The starting design is a nanobody (VHH) of 115 residues, modelled against a DUF1508 domain-containing protein from Micromonosporaceae. It sits with its framework along a helix of the target, while CDR3 reaches across that helix to the neighbouring strand. All structures and binding outcomes described here come from computation, and none has been measured.

Target sequence: MEQRKHWWNGKWGRAARKDVYLRVSGDQWYVEQRAGGAEGVSHFFEYSSEEDALNTVRMLLAAPGDWRELSVRPPSR

Starting design: QLQLVESGGGLVQAGGSMRLSCAASRNIINYIMGWHRQAPGKQRELVAKIDRDGTAYADSVKGRFTISRDNTKNTVYLQMNSLKVEDTAVYYCAALNIRRGLIYWGQGTQVTVSS

Predicted complex (target, then binder):
């Protein structure tokens, strides 16, 4: 599974931090919303197209916060 | 399964007003509800959302559009004032349940703003 995008709401701590991830594996697209950072709780959405996944991302990013895109490490050669 | 049905779209003159409705087949209190729009040749964009924590709007519609809900009728509204030709699009209602990992869409309603 390849991570394509990562967004963070600019907040810290288990109560406030939200992260959203866009991932792909074959033809399937995945959105993960994580509440509470590395030890937080995740919820997953699965789609057969990038467009549908991105529509979900846009709705998740409407939550409060100073959302910013974080760097994603390039795939290994 | 949640079903969403939009209504209220149509043709309106620039500067006019229109109200869209989104009727849900069951209780919506625990959903994040949103209005999205898609103009021809463009990506779908979030216009407004409402949940327990409040509302949010796209910058292009702030001050002109108002999202609201009536939980007793399982209905979400979009009041659109001071309409511009650039507001022309198909408007979609969406309901997001984060815990279940599910999003539901209506079929869309056309809004056409003529100059």
């Amino acid at each position: 599974m390849e991570q394509r995008k990562h967004w963070w709401n600019g907040k810290w701590g288990r109560a406030a931090r939200k992260d959203v991830y866009l991932r792909v594996s074959g033809d399937q697209w995945y959105v993960e919303q994580r509440a509470g950072g590395a030890e937080g709780v995740s919820h997953f959405f699965e789609y057969s197209s990038e467009e549908d996944a991105l529509n979900t991302v846009r709705m998740l990013l409407a939550a409060p916060g100073d959302w910013r895109e974080l760097s994603v490490r390039p795939p290994s050669r | 399964q949640l079903q969403l049905v939009e209504s209220g779209g149509g043709l309106v003159q620039a500067g006019g007003s229109m109200r869209l409705s989104c009727a849900a087949s069951r209780n919506i209190i625990n959903y994040i509800m949103g209005w999205h729009r898609q103009a021809p040749g463009k990506q779908r964009e979030l216009v407004a959302k409402i949940d327990r924590d409040g509302t949010a709007y796209a910058d292009s519609v702030k001050g002109r559009f108002t999202i609201s809900r009536d939980n007793t009728k399982n209905t979400v509204y979009l009041q659109m004032n001071s309409l511009k030709v650039e507001d022309t699009a198909v408007y979609y209602c969406a309901a997001l349940n984060i815990r279940r990992g599910l999003i539901y869409w209506g079929q869309g309603t056309q809004v056409t703003v003529s100059s």

Numbering runs sequentially along each chain and follows no antibody scheme. On the target helix, M59 is surrounded by the binder's I32, H36, L46, A94, L96 and I103. Binder R44 and W105 rest against target N55, binder L46 and K49 meet target A62, and target R58 makes hydrogen bonds with binder Q43 and the backbone of binder R44. Toward the strand, binder L96 touches target F45 and L60, binder I98 touches target H43 and L60, binder R99 lies against target H43, and binder I103 reaches target Y47. This design is the current lead at the outset, and each mutation is made in the binder that leads at the time.

With I103P in CDR3, the binder is predicted to hold the target far less tightly. The isoleucine lies against target Y47 and M59, whereas the proline mutant cannot be placed on the target with any confidence. Proline has less reach, lacks a backbone NH and restricts the chain, so it probably both removes hydrophobic contact and distorts the end of the loop. The starting design remains the current lead.

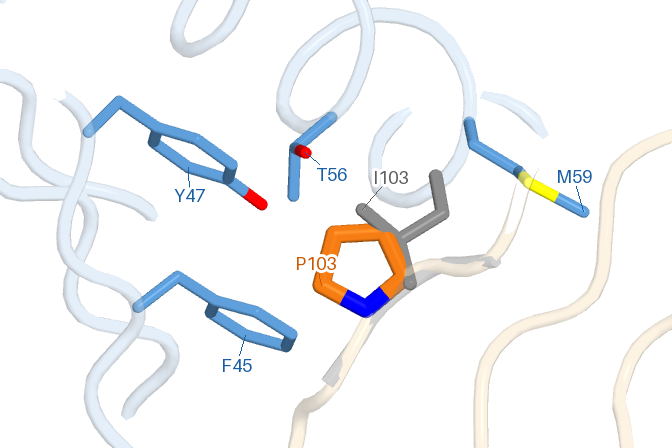
I103P is laid onto the earlier design's pose, with the old side chain in gray, the new one in orange and target F45, Y47, T56 and M59 in blue. Throughout, dashed lines are the polar contacts of just the one model drawn; only those that persist from model to model count as bonds in the text.

For the K49G mutant, the modelled interface is weaker. In CDR2, K49 rests against target A62, which glycine only grazes. Binder A56 picks up contact with that alanine, while the hydrogen bond from binder Q43 to target R58 disappears. The lysine's long carbon stem likely covers this end of the helix in a way that A56 cannot replace, and K49 stays.

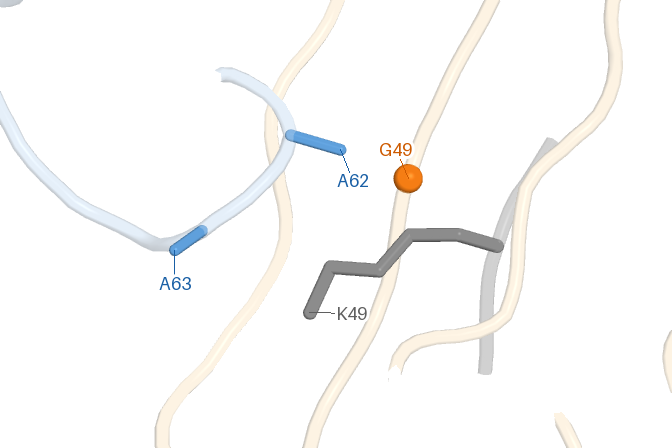
K49G is shown beside target A62 and A63.

Next comes R99Y in CDR3, which leaves predicted binding about the same. Tyrosine lies against target H43 as arginine does. Elsewhere, binder H36 gains target N55, binder A56 gains target A62, and binder L46 shifts from target A62 to R58. Binder Q43 loses its hydrogen bond, and binder I98 loses target L60. These exchanges seem to cancel, and the mutation is not kept.

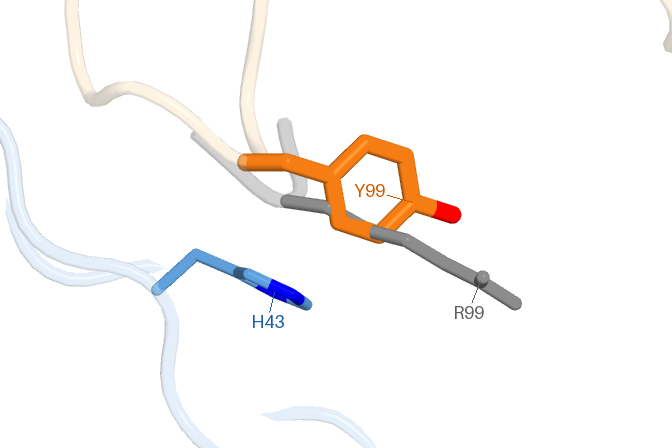
R99Y is shown beside target H43.

Between the current lead and the N97S mutant, the better predicted binder is the mutant. Both asparagine and serine at this CDR3 position only brush target F45, so the differences lie around them. Binder L96 gains target T56, binder H36 gains target N55, and the backbone of binder I103 forms a hydrogen bond to target Y47. Binder Q43, L46 and R99 lose their hold on target R58, A62 and H43, respectively. A smaller side chain may let the loop settle more comfortably across helix and strand. N97S is carried forward.

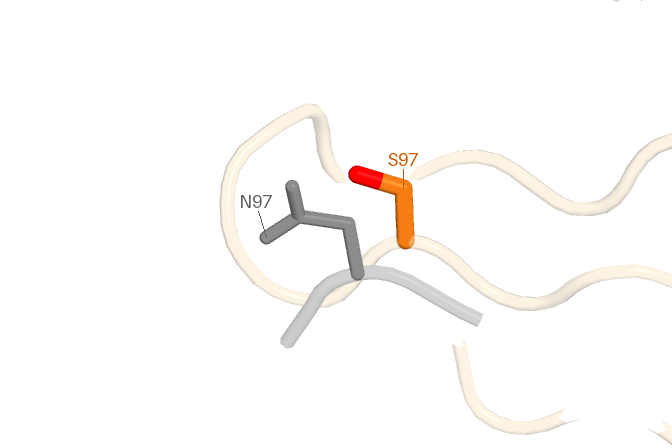
N97S is shown with no target residue near enough to draw.

With G101F, the binder is expected to bind far less tightly than the current lead. This CDR3 glycine skims the target from F44 through Y47, and with phenylalanine in its place no reliable binding arrangement emerges. The loop probably passes too close to the strand to admit a large ring, or needs a backbone shape that a bulky residue disfavors. G101 is retained.

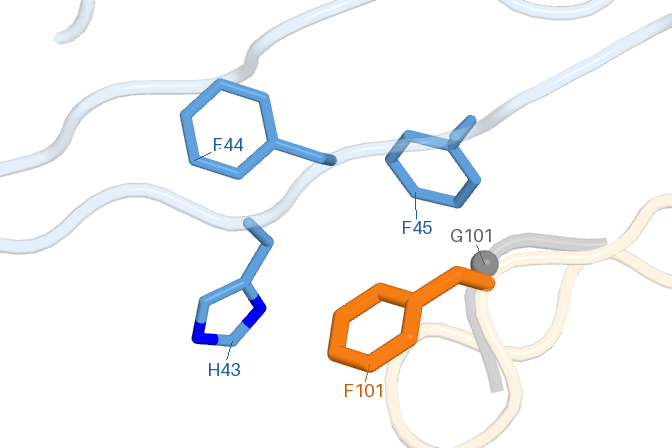
G101F is shown with target H43, F44 and F45.

For the R100L mutant, the computed interface is stronger. Neither side chain at this CDR3 position keeps a lasting contact with the target. Binder I98 gains target Q33, while the contacts that arrived with N97S, including the backbone hydrogen bond, drop away. The contacts do not readily explain the gain, which could reflect a change in loop shape or the removal of a positive charge. R100L joins N97S in the current lead.

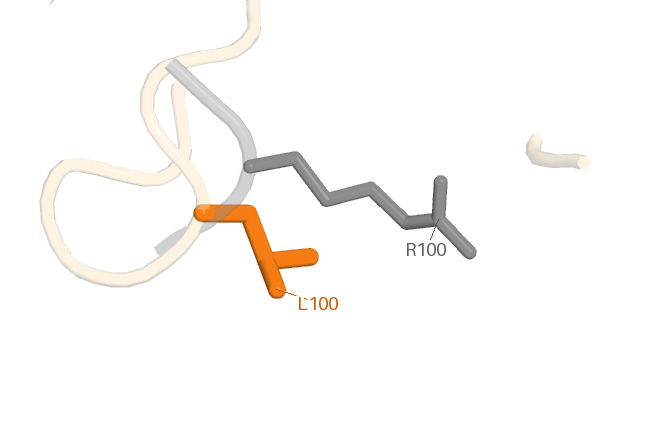
R100L is shown with no target residue within drawing range.

The mutation I103D sharply diminishes predicted binding. Where isoleucine meets target Y47 and M59, aspartate leaves the binder without a dependable placement. Burying a carboxylate between an aromatic ring and a methionine would strip away its water without supplying a countercharge, which is a likely cause. The current lead is unchanged.

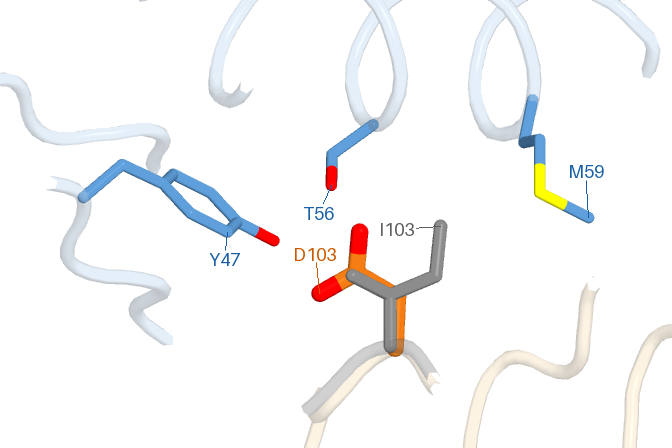
I103D is laid onto the earlier design's pose, near target Y47, T56 and M59.

Of the current lead and the I103M mutant, the predictions favor the mutant. Isoleucine touches target Y47 and M59, while methionine gives up the tyrosine and lies along the target helix against N55, T56 and M59. Binder A94 loses its contact with target M59. Methionine is still hydrophobic, but it is longer, unbranched and more flexible, which plausibly lets it follow the helical surface more closely. The current lead now carries N97S, R100L and I103M.

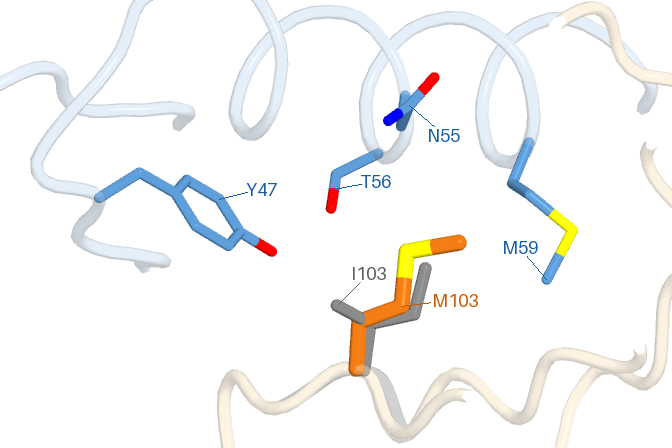
I103M is shown with target Y47, N55, T56 and M59.

With G101A, the binder is predicted to bind about as tightly as before. Glycine makes only glancing contact with target F44 and F45 in the current lead, and alanine settles against F45 without changing contacts elsewhere. There appears to be room for a methyl group where phenylalanine is not tolerated, but filling it brings no clear benefit. Glycine stays.

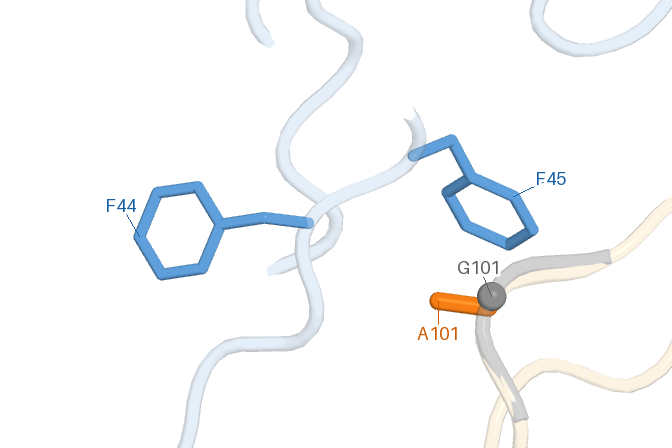
G101A is shown beside target F44 and F45.

For the A56V mutant in CDR2, modelled binding is essentially no different. Valine turns a marginal contact with target A62 into a firm one. Binder K49 also gains contact with target M59 and a hydrogen bond to the backbone of target A62. These additions may count for little because they lie toward the edge of the interface, where water competes for hydrogen bonds. The mutation is not carried forward.

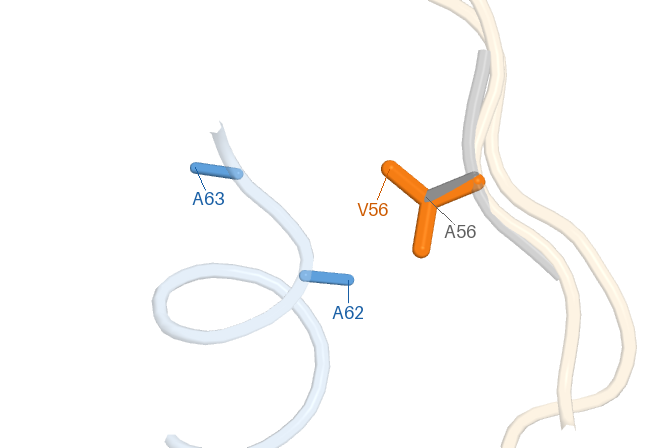
A56V is shown beside target A62 and A63.

Here the mutation is G101N, and predicted binding is diminished by it. Unlike glycine, asparagine presses against target F44 and F45 and forms a hydrogen bond to target H43, but binder I98 loses target Q33. Making room for the amide may displace the loop, and partly burying a polar group has its own cost. Taken with alanine and phenylalanine, this suggests a size limit at position 101 that a new hydrogen bond does not offset. The current lead stands.

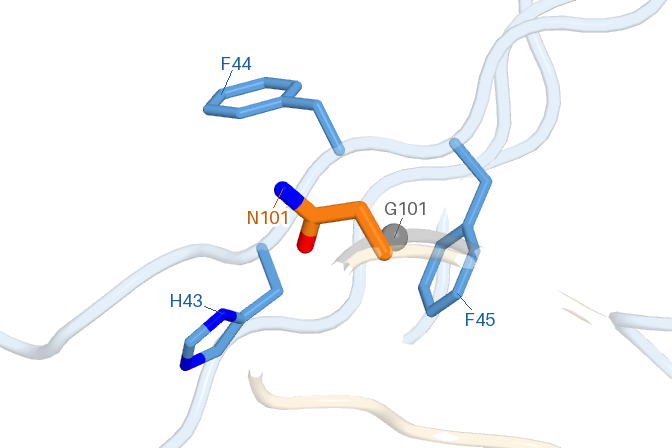
G101N is shown with target H43, F44 and F45.

Set against the S97W mutant, the current lead is the better predicted binder. Despite its size, tryptophan has no more than the faint contact with target F45 that serine has. Binder R99 regains target H43, and binder I98 loses target Q33. Since serine fares better than both asparagine and tryptophan, position 97 seems to influence how the loop sits, with a small residue suiting it best. S97 is kept.

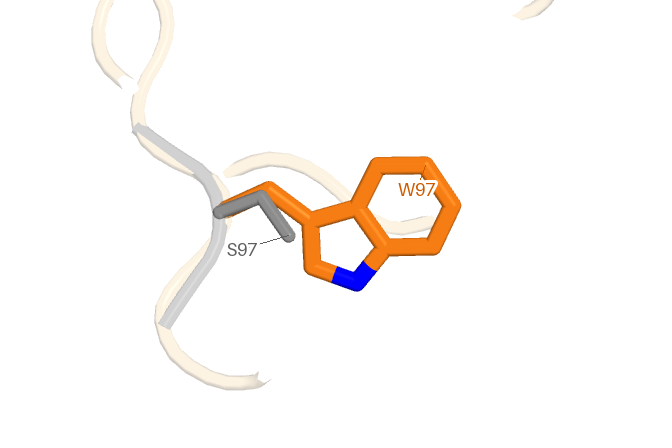
S97W is shown with no target residue close enough to appear.

With I98M, computed binding stays about level. Methionine keeps the isoleucine's contacts with target Q33, H43 and L60 and adds target F45, while binder L96 gains target T56. This site between the strands and the helix apparently accepts either aliphatic shape, and the wider contact gives no clear advantage. I98 remains in the current lead.

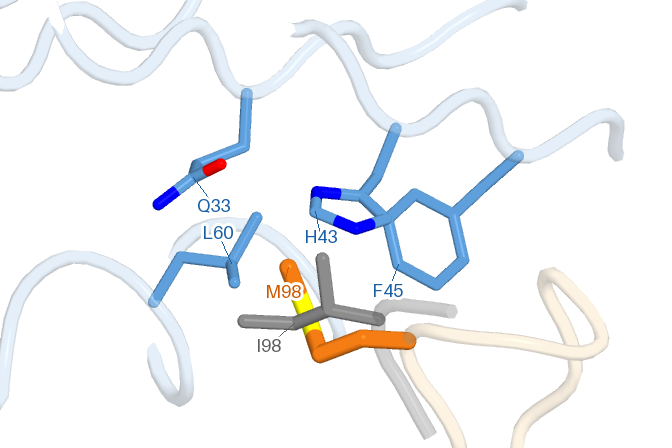
I98M is shown among target Q33, H43, F45 and L60.

For the R99L mutant, the interface is predicted to bind much as it does in the current lead. Arginine and leucine both only graze target H43, and binder D53 in CDR2 gains a contact with target P64. Along with the tyrosine result, this implies that neither the charge nor the shape at position 99 matters much. The mutation is not adopted.

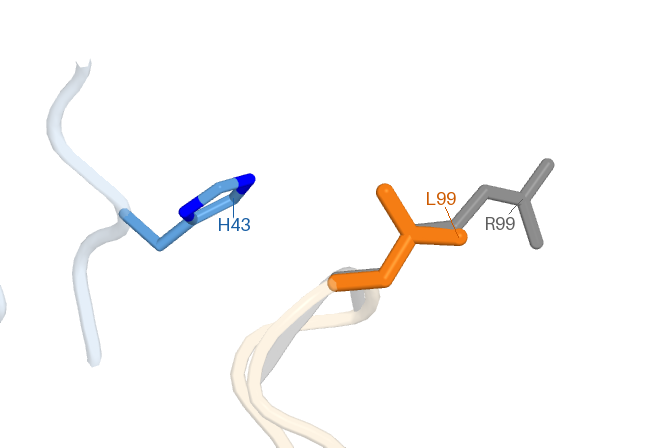
R99L is shown beside target H43.

The next mutation, I98Y, greatly reduces predicted binding. Tyrosine keeps target H43 and L60, adds F45 and loses Q33, while binder L96 gains target T56. Apart from the loss of target Q33, these are the contacts of the methionine mutant, so they hardly account for so large a drop. A rigid ring with a polar tip may fit poorly where isoleucine and methionine are both accommodated. The current lead keeps I98.

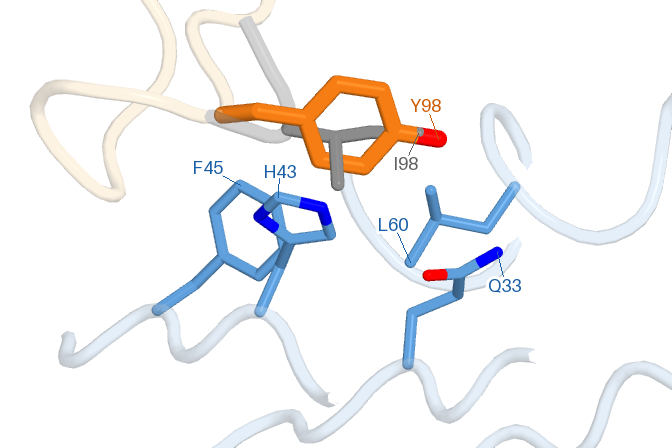
I98Y is shown among target Q33, H43, F45 and L60.

Between the current lead and the A56G mutant, tighter binding is expected from the current lead. Alanine touches target A62 lightly and glycine makes no persistent contact, although binder I98 gains target F45. So small a lost contact is a thin explanation. Because valine is tolerated here, a reasonable inference is that glycine loosens the local backbone in a way that alanine and valine do not. A56 stays.

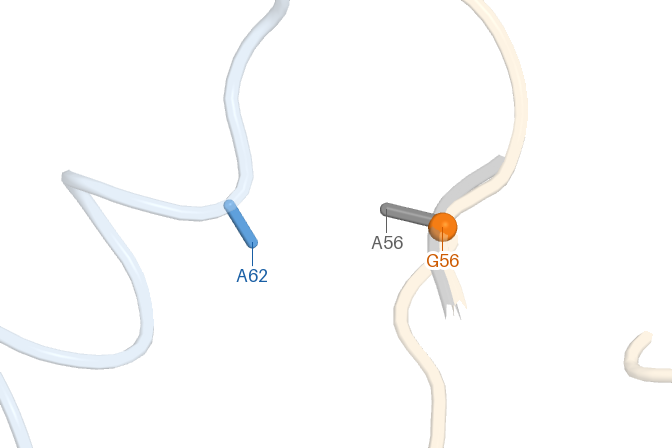
A56G is shown beside target A62.

With M103P, the binder is predicted to bind far less tightly. Methionine lies against target N55, T56 and M59, and the proline mutant has no trustworthy position on the target. This repeats the result of I103P in the starting design, suggesting that the mutations at 97 and 100 do not relieve the dependence on side chain and backbone at 103. M103 is retained.

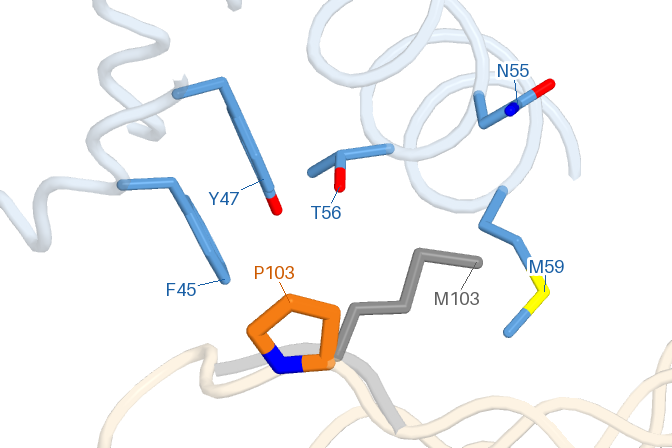
M103P is laid onto the earlier design's pose, near target F45, Y47, N55, T56 and M59.

The best design overall carries N97S, R100L and I103M, all in CDR3. It is predicted to bind far better than the starting design, and its interface is modelled with confidence.

Final design: QLQLVESGGGLVQAGGSMRLSCAASRNIINYIMGWHRQAPGKQRELVAKIDRDGTAYADSVKGRFTISRDNTKNTVYLQMNSLKVEDTAVYYCAALSIRLGLMYWGQGTQVTVSS

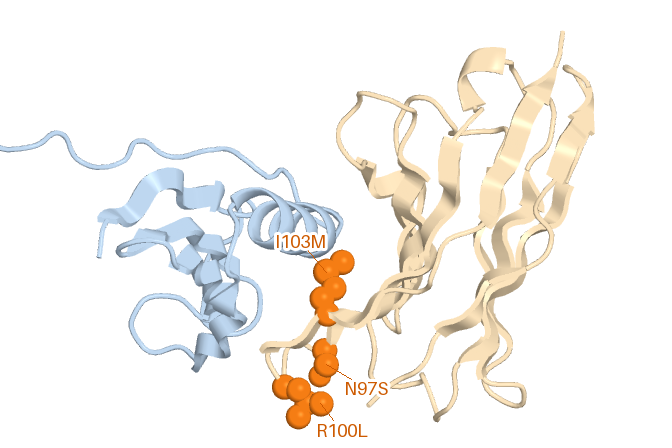
The whole final complex is shown with the target in pale blue, the binder in pale orange and the side chains that differ from the start as orange spheres.

Against this target, the predictions favor a largely hydrophobic surface that surrounds M59 on the target helix and extends to the adjacent strands. Binder I32, H36, L46, L96 and M103 enclose that methionine, with binder W105 against target N55 on one side and binder K49 against target A62 on the other. Binder L96 also reaches target F45 and L60, and binder I98 spans target Q33, H43 and L60. Of these binder positions, only 49, 98 and 103 are tested by mutation, so the case for the others rests on their modelled contacts. The starting hydrogen bonds to target R58 are absent from the final design and appear dispensable.

In the binder, the predictions favor a flexible hydrophobic side chain at 103, where methionine beats isoleucine, and either isoleucine or methionine at 98. They favor small residues nearby, with serine at 97 and glycine or alanine at 101. Leucine is preferred to arginine at 100 despite making no lasting contact, while 99 accepts arginine, tyrosine or leucine, and 56 accepts alanine or valine. The predictions weigh most heavily against proline or aspartate at 103, phenylalanine at 101 and tyrosine at 98, and also against asparagine at 101, tryptophan at 97 and glycine at 49 or 56. Added contacts alone often bring no predicted gain, and what seems to count is keeping bulk out of positions 97 and 101 so that the hydrophobic side chains of CDR3 can sit closely on the target.